# Substitutions in a nanobody directed at a fungal-type protein kinase domain

The target was a fungal-type protein kinase domain-containing protein from Opisthokonta, possibly a single domain of it.

Target sequence: MDEKYVLDWLIKVINQLSQFAEDHDLTRTPARRRLAQPAQPIAGSIAKRKLDVGFVDNPDSTPDKKYKWSEILVPGKLKNDRKYDIPSGARLDLARYAREVFSAQDDRRFVLGFTLCGPILRVWEFDRCGGIASDGININKDGLRFISVMLGFLFMDRS

Starting nanobody, numbered sequentially along the chain: EVQLVESGGGLVQAGESLRLSCAASGSISGLILHGWYRQPPGKQREGVAAILTFGLLMYAESVKGRFAISKANAKNTVYLQMNSLRPEDTAVYYCKVSDDDGSYWGQGTQVTVSS

Backbone model:
Amino acid sequence: MDEKYVLDWLIKVINQLSQFAEDHDLTRTPARRRLAQPAQPIAGSIAKRKLDVGFVDNPDSTPDKKYKWSEILVPGKLKNDRKYDIPSGARLDLARYAREVFSAQDDRRFVLGFTLCGPILRVWEFDRCGGIASDGININKDGLRFISVMLGFLFMDRS
Amino acid sequence: EVQLVESGGGLVQAGESLRLSCAASGSISGLILHGWYRQPPGKQREGVAAILTFGLLMYAESVKGRFAISKANAKNTVYLQMNSLRPEDTAVYYCKVSDDDGSYWGQGTQVTVSS
């Protein structure tokens, strides 16, 4: 399964979840967040780093929206095989995304992010000194937990 | 504002267990994370374990399988069960709560593991 297929599937699932939650009034927070798939490197960094996918706040509806690292709430890294769910694999790329977020958001105290390597979802919390991670969640076996995590990213409050 | 009260630290021998407790009180607006961080002697503070608001448990690699975080929802309290303690676990352990307004830290409780 290639990464594009996983990404397309993930975007579809997230959009359906967002619509379901709004239709049933399941959150106090307005549905301002969406999963974005930037087509170009994210602005606001000399590194010209491209993000696979990320949850953003107040997404622009224009088709040529260029995203900035200052707009990224929850960065994500996708890989097509569970073998990349290792410290030198997807975790390293996600940590680099978190550093870009910290550089662009100087008031940001922590960054939640995720890796999805094949069916294995792992959630990370980074601060400026390092990160901690969840156990891997097999989304084919624990769909409710996967949905709970995605809804959490979509509708967590922020100040 | 949020107030955090830690307890359960102390001096133990390697291989023994301790249980830390952190009770949160005050106004918590949009709780995101409740967890434990530690500062070993002469080193920077590092994450140990946390619970996200949607129930996901998170651990540092160095403590997986030995430490277990849990939450008593009715008491707004999290616990850190620390088993098979090693001298390297010696640190001041801090409770942390992150919500919409910021991150709040406890005063810390010393854990010392002698060989």
């Amino acid at each position: 399964m290639d990464e594009k297929y996983v990404l397309d599937w993930l975007i579809k699932v997230i959009n359906q979840l967002s619509q379901f939650a709004e239709d049933h009034d399941l959150t106090r927070t307005p549905a301002r967040r969406r999963l974005a798939q930037p087509a170009q490197p994210i602005a606001g960094s000399i590194a010209k780093r491209k993000l696979d996918v990320g949850f953003v706040d107040n997404p622009d509806s224009t088709p040529d929206k260029k995203y900035k690292w200052s707009e990224i709430l929850v960065p994500g890294k996708l890989k097509n095989d569970r073998k990349y769910d290792i410290p030198s694999g997807a975790r390293l790329d996600l940590a680099r995304y978190a550093r870009e977020v910290f550089s662009a958001q100087d008031d940001r105290r922590f960054v939640l992010g995720f890796t999805l390597c094949g069916p294995i979802l792992r959630v990370w919390e980074f601060d400026r000194c390092g990160g901690i991670a969840s156990d891997g969640i097999n989304i084919n076996k624990d769909g409710l937990r996967f949905i709970s995590v995605m809804l959490g990213f979509l509708f967590m409050d922020r100040s | 504002e949020v107030q955090l009260v830690e307890s359960g630290g102390g001096l133990v021998q390697a291989g023994e267990s301790l249980r830390l407790s952190c009770a949160a009180s005050g106004s918590i607006s949009g709780l995101i994370l409740h967890g434990w961080y530690r500062q070993p002697p002469g080193k920077q503070r590092e994450g140990v374990a946390a619970i996200l608001t949607f129930g996901l448990l998170m651990y540092a690699e160095s403590v997986k399988g030995r430490f277990a975080i849990s939450k008593a929802n009715a008491k707004n309290t999290v616990y850190l069960q620390m088993n098979s303690l090693r001298p390297e676990d010696t640190a001041v352990y801090y409770c942390k709560v992150s919500d919409d307004d910021g991150s709040y830290w406890g005063q810390g409780t010393q854990v010392t593991v002698s060989s």

All structures and binding outcomes described here were computed, and none was measured.

## Ile32Tyr + Tyr59Val

Ile32Tyr + Tyr59Val was predicted to impair binding relative to the parent, the best design at the time, here the starting nanobody. Ile32 in CDR1 had rested against target Phe110, while Tyr59 in CDR2 formed a backbone hydrogen bond with target Ala133. The mutant could not be placed reliably on the target. Tyrosine may have crowded Phe110, or valine may have disturbed the backbone pairing indirectly.

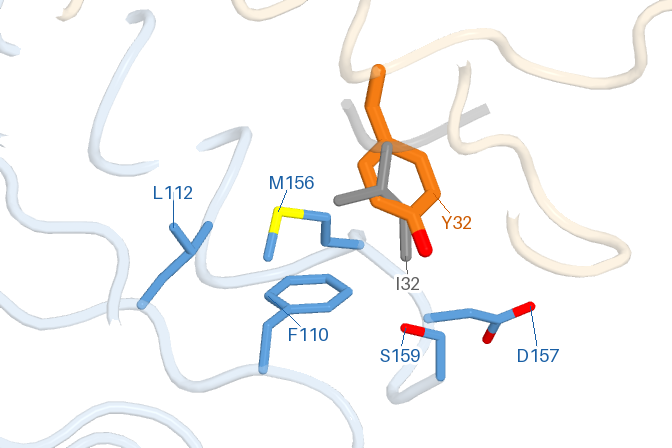
Ile32Tyr near target Phe110, Leu112 and Met156, with the old side chain gray, the new one orange and target residues blue. Each close-up shows one of several predicted models, with close polar atoms joined by dashes; some don't hold up in repeat predictions, and the text doesn't count them.

## Phe54Leu + Gly102Pro

Predicted binding was also impaired by Phe54Leu + Gly102Pro. Phe54 in CDR2 had lain against Val149 and Gly152 of a target helix, and Gly102 in CDR3 only grazed target Arg109. Glycine leaves a helix surface open to a flat ring, which leucine may cover less well, although proline could equally have strained CDR3. No dependable pose emerged to distinguish these explanations.

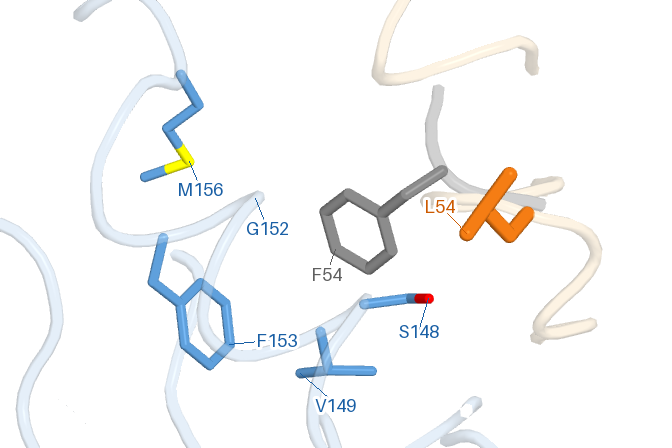
Phe54Leu beside target Val149, Gly152 and Phe153.

## Leu56Phe + Ser98Tyr

Leu56Phe + Ser98Tyr was predicted to impair binding severely. In the parent, Leu56 of CDR2 contacted target Val123 and Ser134, and Ser98 of CDR3 contacted target Phe110. Both substitutions put rings where smaller side chains already reached the target, so crowding was plausible, but the mutant's position was uncertain.

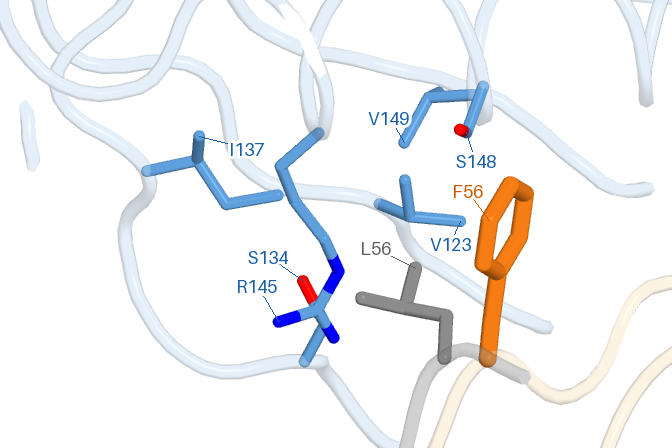
Leu56Phe near target Val123, Ser134 and Val149.

## Gly30Asn + Met58Phe

For Gly30Asn + Met58Phe, the prediction was impaired binding. Gly30 in CDR1 had no stable contact, whereas Met58 in CDR2 lay across target Val123, Trp124, Glu125, Ile132, Ala133 and Ser134. A rigid ring may follow this largely strand-built surface less easily than flexible methionine, though the new contacts could not be established.

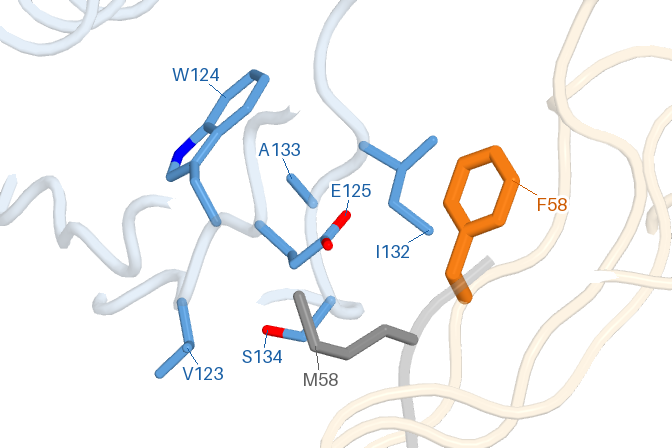
Met58Phe against target Val123 to Glu125 and Ile132 to Ser134.

## Phe54Leu + Leu56Gln

Phe54Leu + Leu56Gln was expected to impair binding greatly, and it gave no reliable pose. It removed the ring from the target helix and replaced the leucine beside target Val123 with a polar amide. The loss exceeded that of the earlier Phe54Leu mutant, suggesting a cost to burying polar atoms at binder position 56.

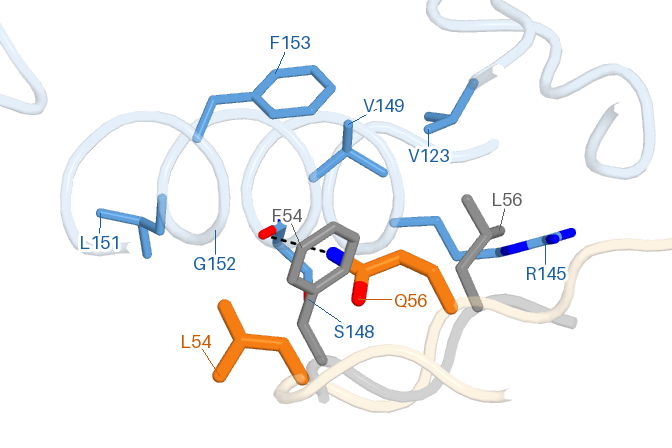
Leu56Gln and Phe54Leu near target Val123, Val149 and Gly152.

## Gly30Asp + Asp100Asn

Gly30Asp + Asp100Asn left predicted binding essentially unchanged. In CDR3, Asp100 had pressed against the like-charged target Asp157, and neutral Asn100 kept that contact while adding a hydrogen bond. Binder Asp30 gained a salt bridge with target Arg28 but itself came close to Asp157. One repulsion may simply have replaced another, and the parent was retained.

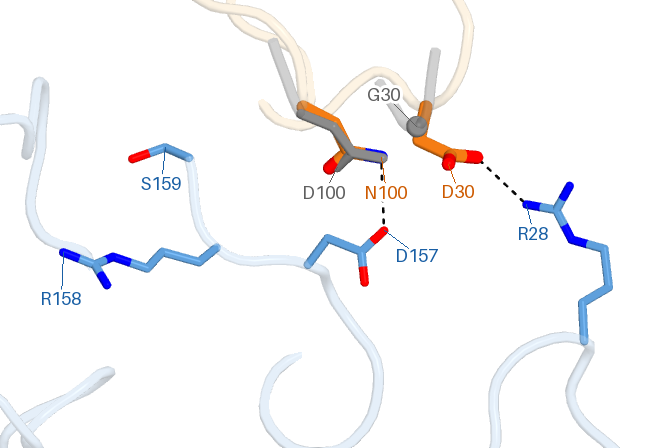
Asp100Asn and Gly30Asp near target Arg28 and Asp157.

## Phe54Ile + Tyr59Gln

Phe54Ile + Tyr59Gln was predicted to impair binding, with the mutant's placement unresolved. Branched isoleucine, like leucine, may have been a poor replacement for the ring over target Val149 and Gly152. Glutamine could in principle keep the backbone bond to target Ala133, so the parent's contacts offered no direct reason for a loss at binder position 59.

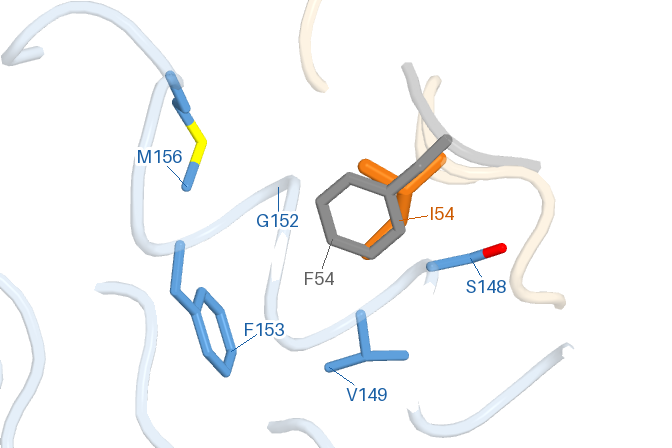
Phe54Ile beside target Val149, Gly152 and Phe153.

## Gly30His + Phe54Leu

With Gly30His + Phe54Leu, modelled binding was again impaired and no trustworthy pose was found. Binder Gly30 had no steady contact to lose, which pointed to the ring's removal from target Val149 and Gly152. A contribution from histidine could not be excluded.

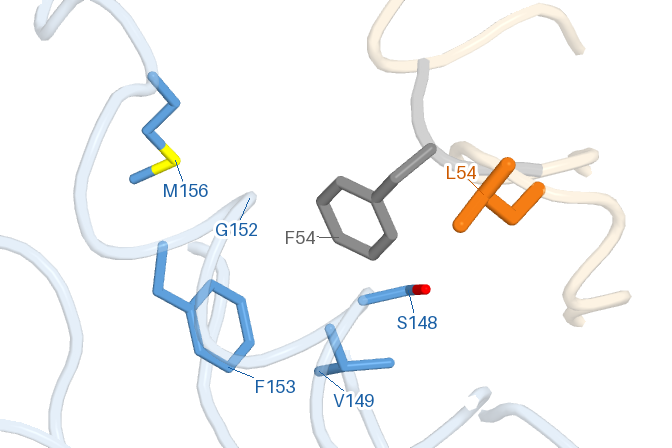
Phe54Leu near target Ser148, Val149 and Gly152.

## Ala50Phe + Leu56Tyr

A large impairment of binding was predicted for Ala50Phe + Leu56Tyr. Ala50 in CDR2 had only brushed target Ile132, and binder Leu56 already reached target Val123 and Ser134. The mutant's orientation was uncertain, but two added rings may have held CDR2 away from the target strands.

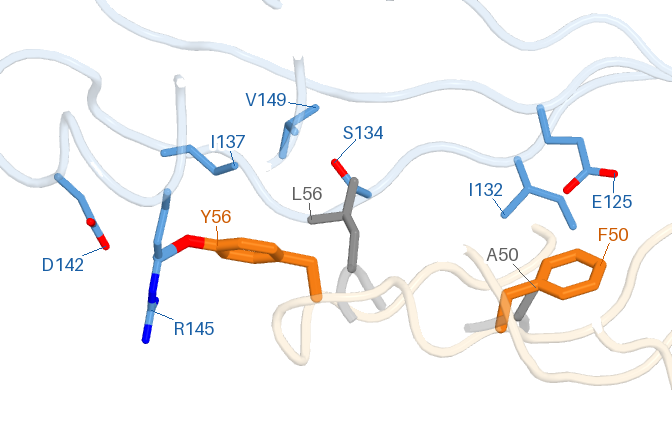
Leu56Tyr and Ala50Phe near target Ile132, Ser134 and Val149.

## Phe54Asn + Met58Ser

Phe54Asn + Met58Ser was predicted to impair binding sharply and yielded no credible pose. Small polar residues replaced both the ring on the target helix and the methionine spanning target Val123 to Glu125 and Ile132 to Ser134. Much of the nonpolar surface buried by CDR2 was presumably lost.

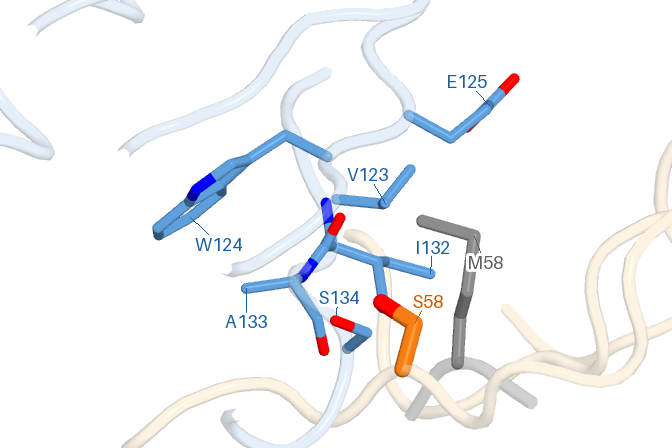
Met58Ser facing target Val123, Glu125 and Ile132.

## Leu56Phe + Asp100Asn

Leu56Phe + Asp100Asn greatly impaired predicted binding, leaving the new contacts undetermined. Binder Asn100 had earlier been accommodated beside target Asp157, albeit together with Asp30. The likelier cause was therefore phenylalanine, which may be too bulky for the space beside target Val123 and Ser134.

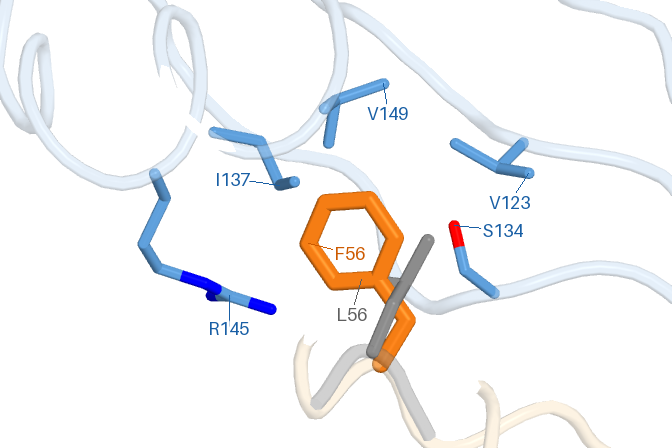
Leu56Phe near target Val123, Ser134 and Ile137.

## Gly30Pro + Leu33Ala

The CDR1 pair Gly30Pro + Leu33Ala was predicted to impair binding. Alanine shortened a side chain that had leaned on target Glu125, while proline restricted the backbone at a position without steady contacts. Lost packing or a reshaped loop could have been responsible, as the mutant had no well-defined pose.

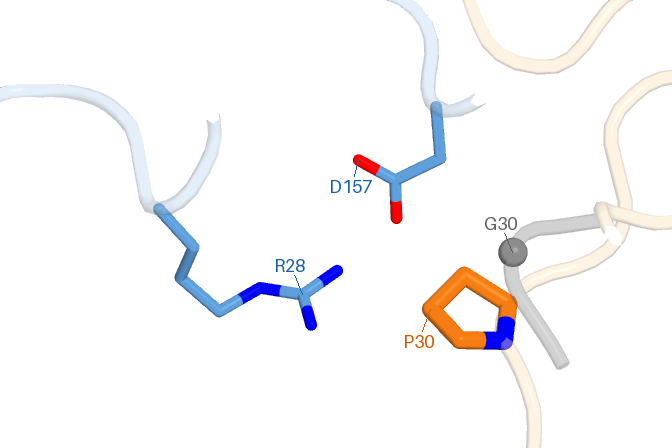
Gly30Pro near target Arg28 and Asp157, with the mutant laid onto the parent's pose.

## Phe54Leu + Leu56Asn

Binding was predicted to be heavily impaired by Phe54Leu + Leu56Asn. The mutant, which could not be positioned with confidence, lacked the ring over target Gly152 and offered an amide to the nonpolar target Val123. Its resemblance to the glutamine mutant suggested that polarity suited binder position 56 poorly at either length.

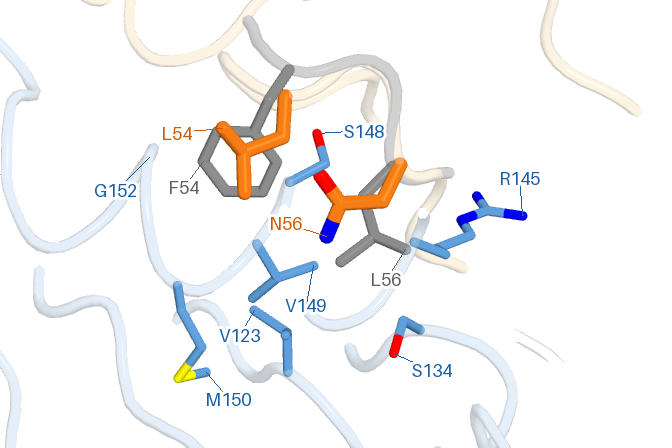
Phe54Leu and Leu56Asn near target Val123, Val149 and Gly152, with the mutant laid onto the parent's pose.

## Asp101Glu + Gly102Phe

Asp101Glu + Gly102Phe was predicted to improve binding greatly. Both original CDR3 residues had merely skimmed target Arg109. The longer Glu101 formed a salt bridge with target Arg158 and a backbone hydrogen bond to Arg109, despite lying near target Asp107. Phe102 made only glancing contact with target Arg109 and Ser159.

Elsewhere, binder Asp100 lost its repulsion with target Asp157 and gained packing and a salt bridge with target Arg108, while binder Phe54 reached target Phe153. CDR3 thus appeared to have settled with its acids facing the target's arginines, although neither substitution could be credited alone. This mutant became the parent.

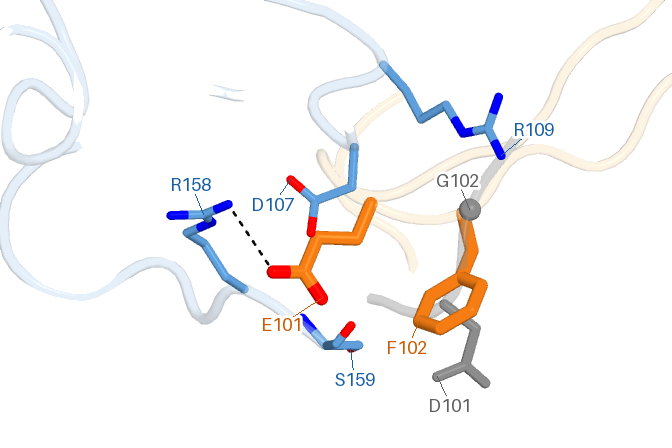
Asp101Glu and Gly102Phe near target Asp107, Arg109, Arg158 and Ser159, with the old binder laid onto the new pose.

## Leu56Val + Asp99Ser

Leu56Val + Asp99Ser was predicted to improve binding over the new parent. Binder Val56 kept the contact with target Val123 but lost that with Ser134, and binder Phe54 gained target Met156. In CDR3, Asp99 had hydrogen-bonded to target Ser159, whereas Ser99 bonded to the backbone of target Arg158. A smaller nonpolar residue may have let CDR2 sit more closely, and serine removed a charge while retaining a hydrogen bond. Their shares were not separated, and both were carried forward.

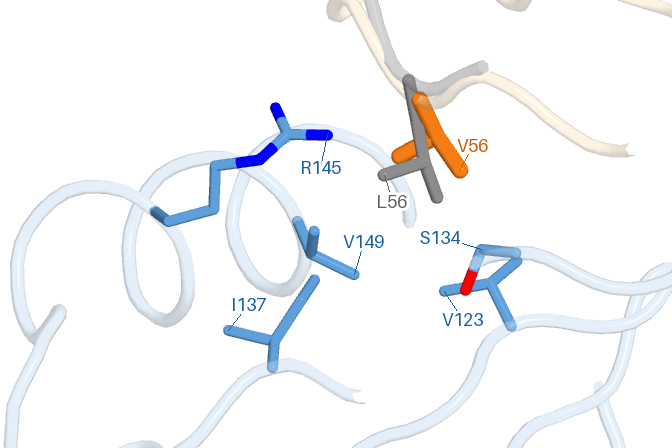
Leu56Val near target Val123, Ser134 and Val149.

## Ser98Arg + Ser103Pro

Ser98Arg + Ser103Pro was predicted to impair binding severely. Binder Arg98 still contacted target Phe110 but brought a positive charge close to target Arg108. Pro103, also in CDR3, packed against target Arg109, which serine had only grazed. Binder Asp100 lost its packing with Arg108 and again approached target Asp157, while binder Ile32 and Phe54 both lost target Met156. Bulk, repulsion or a stiffened backbone may have displaced the loop, and the parent was kept.

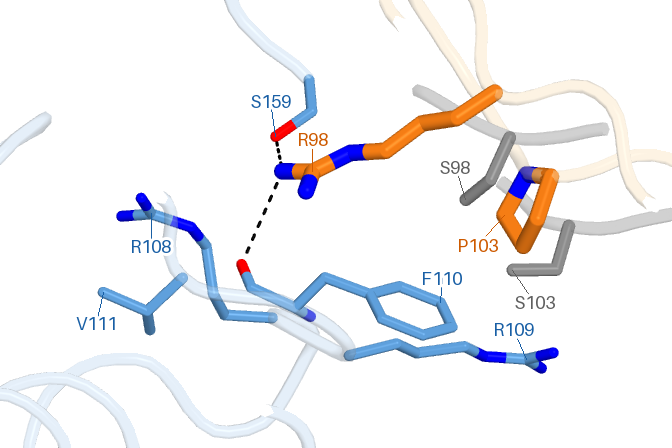
Ser98Arg and Ser103Pro near target Arg108, Arg109 and Phe110.

## What the predictions favored at this target

The best design carried Leu56Val + Asp99Ser + Asp101Glu + Gly102Phe. It was predicted to bind far better than the starting nanobody, with a confidently modelled interface.

Final sequence: EVQLVESGGGLVQAGESLRLSCAASGSISGLILHGWYRQPPGKQREGVAAILTFGVLMYAESVKGRFAISKANAKNTVYLQMNSLRPEDTAVYYCKVSSDEFSYWGQGTQVTVSS

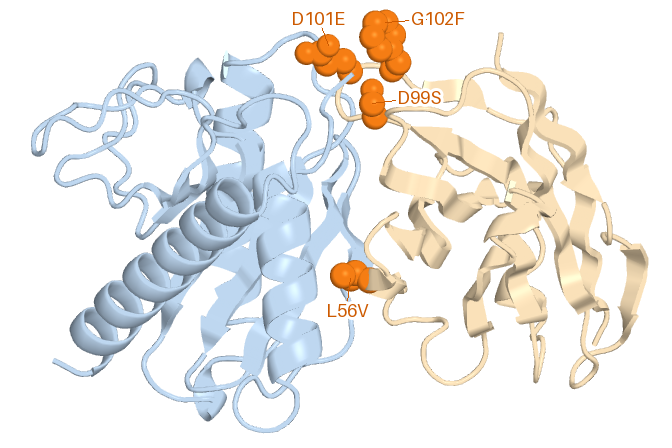
The whole final complex, with the target pale blue, the binder pale orange and side chains differing from the start as orange spheres.

Because every substitution was paired with another, the preferences at single positions remained inferences. In CDR2, the predictions favored phenylalanine at 54 over target Val149, Gly152, Phe153 and Met156, a compact nonpolar residue at 56 against target Val123, and flexible methionine at 58 across the target strands, beside the backbone bond from Tyr59 to target Ala133. Binder Ile32, Leu33 and the small Ser98 together covered target Phe110.

In CDR3, they favored serine at 99 and acids at 100 and 101, facing the target's arginine-bearing loops. In the final model, binder Asp100 formed salt bridges with both target Arg108 and Arg158, while Glu101 kept its backbone hydrogen bond to target Arg109. Binder Phe102 accompanied the largest predicted gain despite making little contact.

The predictions argued against giving up the ring at binder position 54, placing rings or amides at 56, replacing Met58 with a rigid or short side chain, and introducing bulk or positive charge at 98.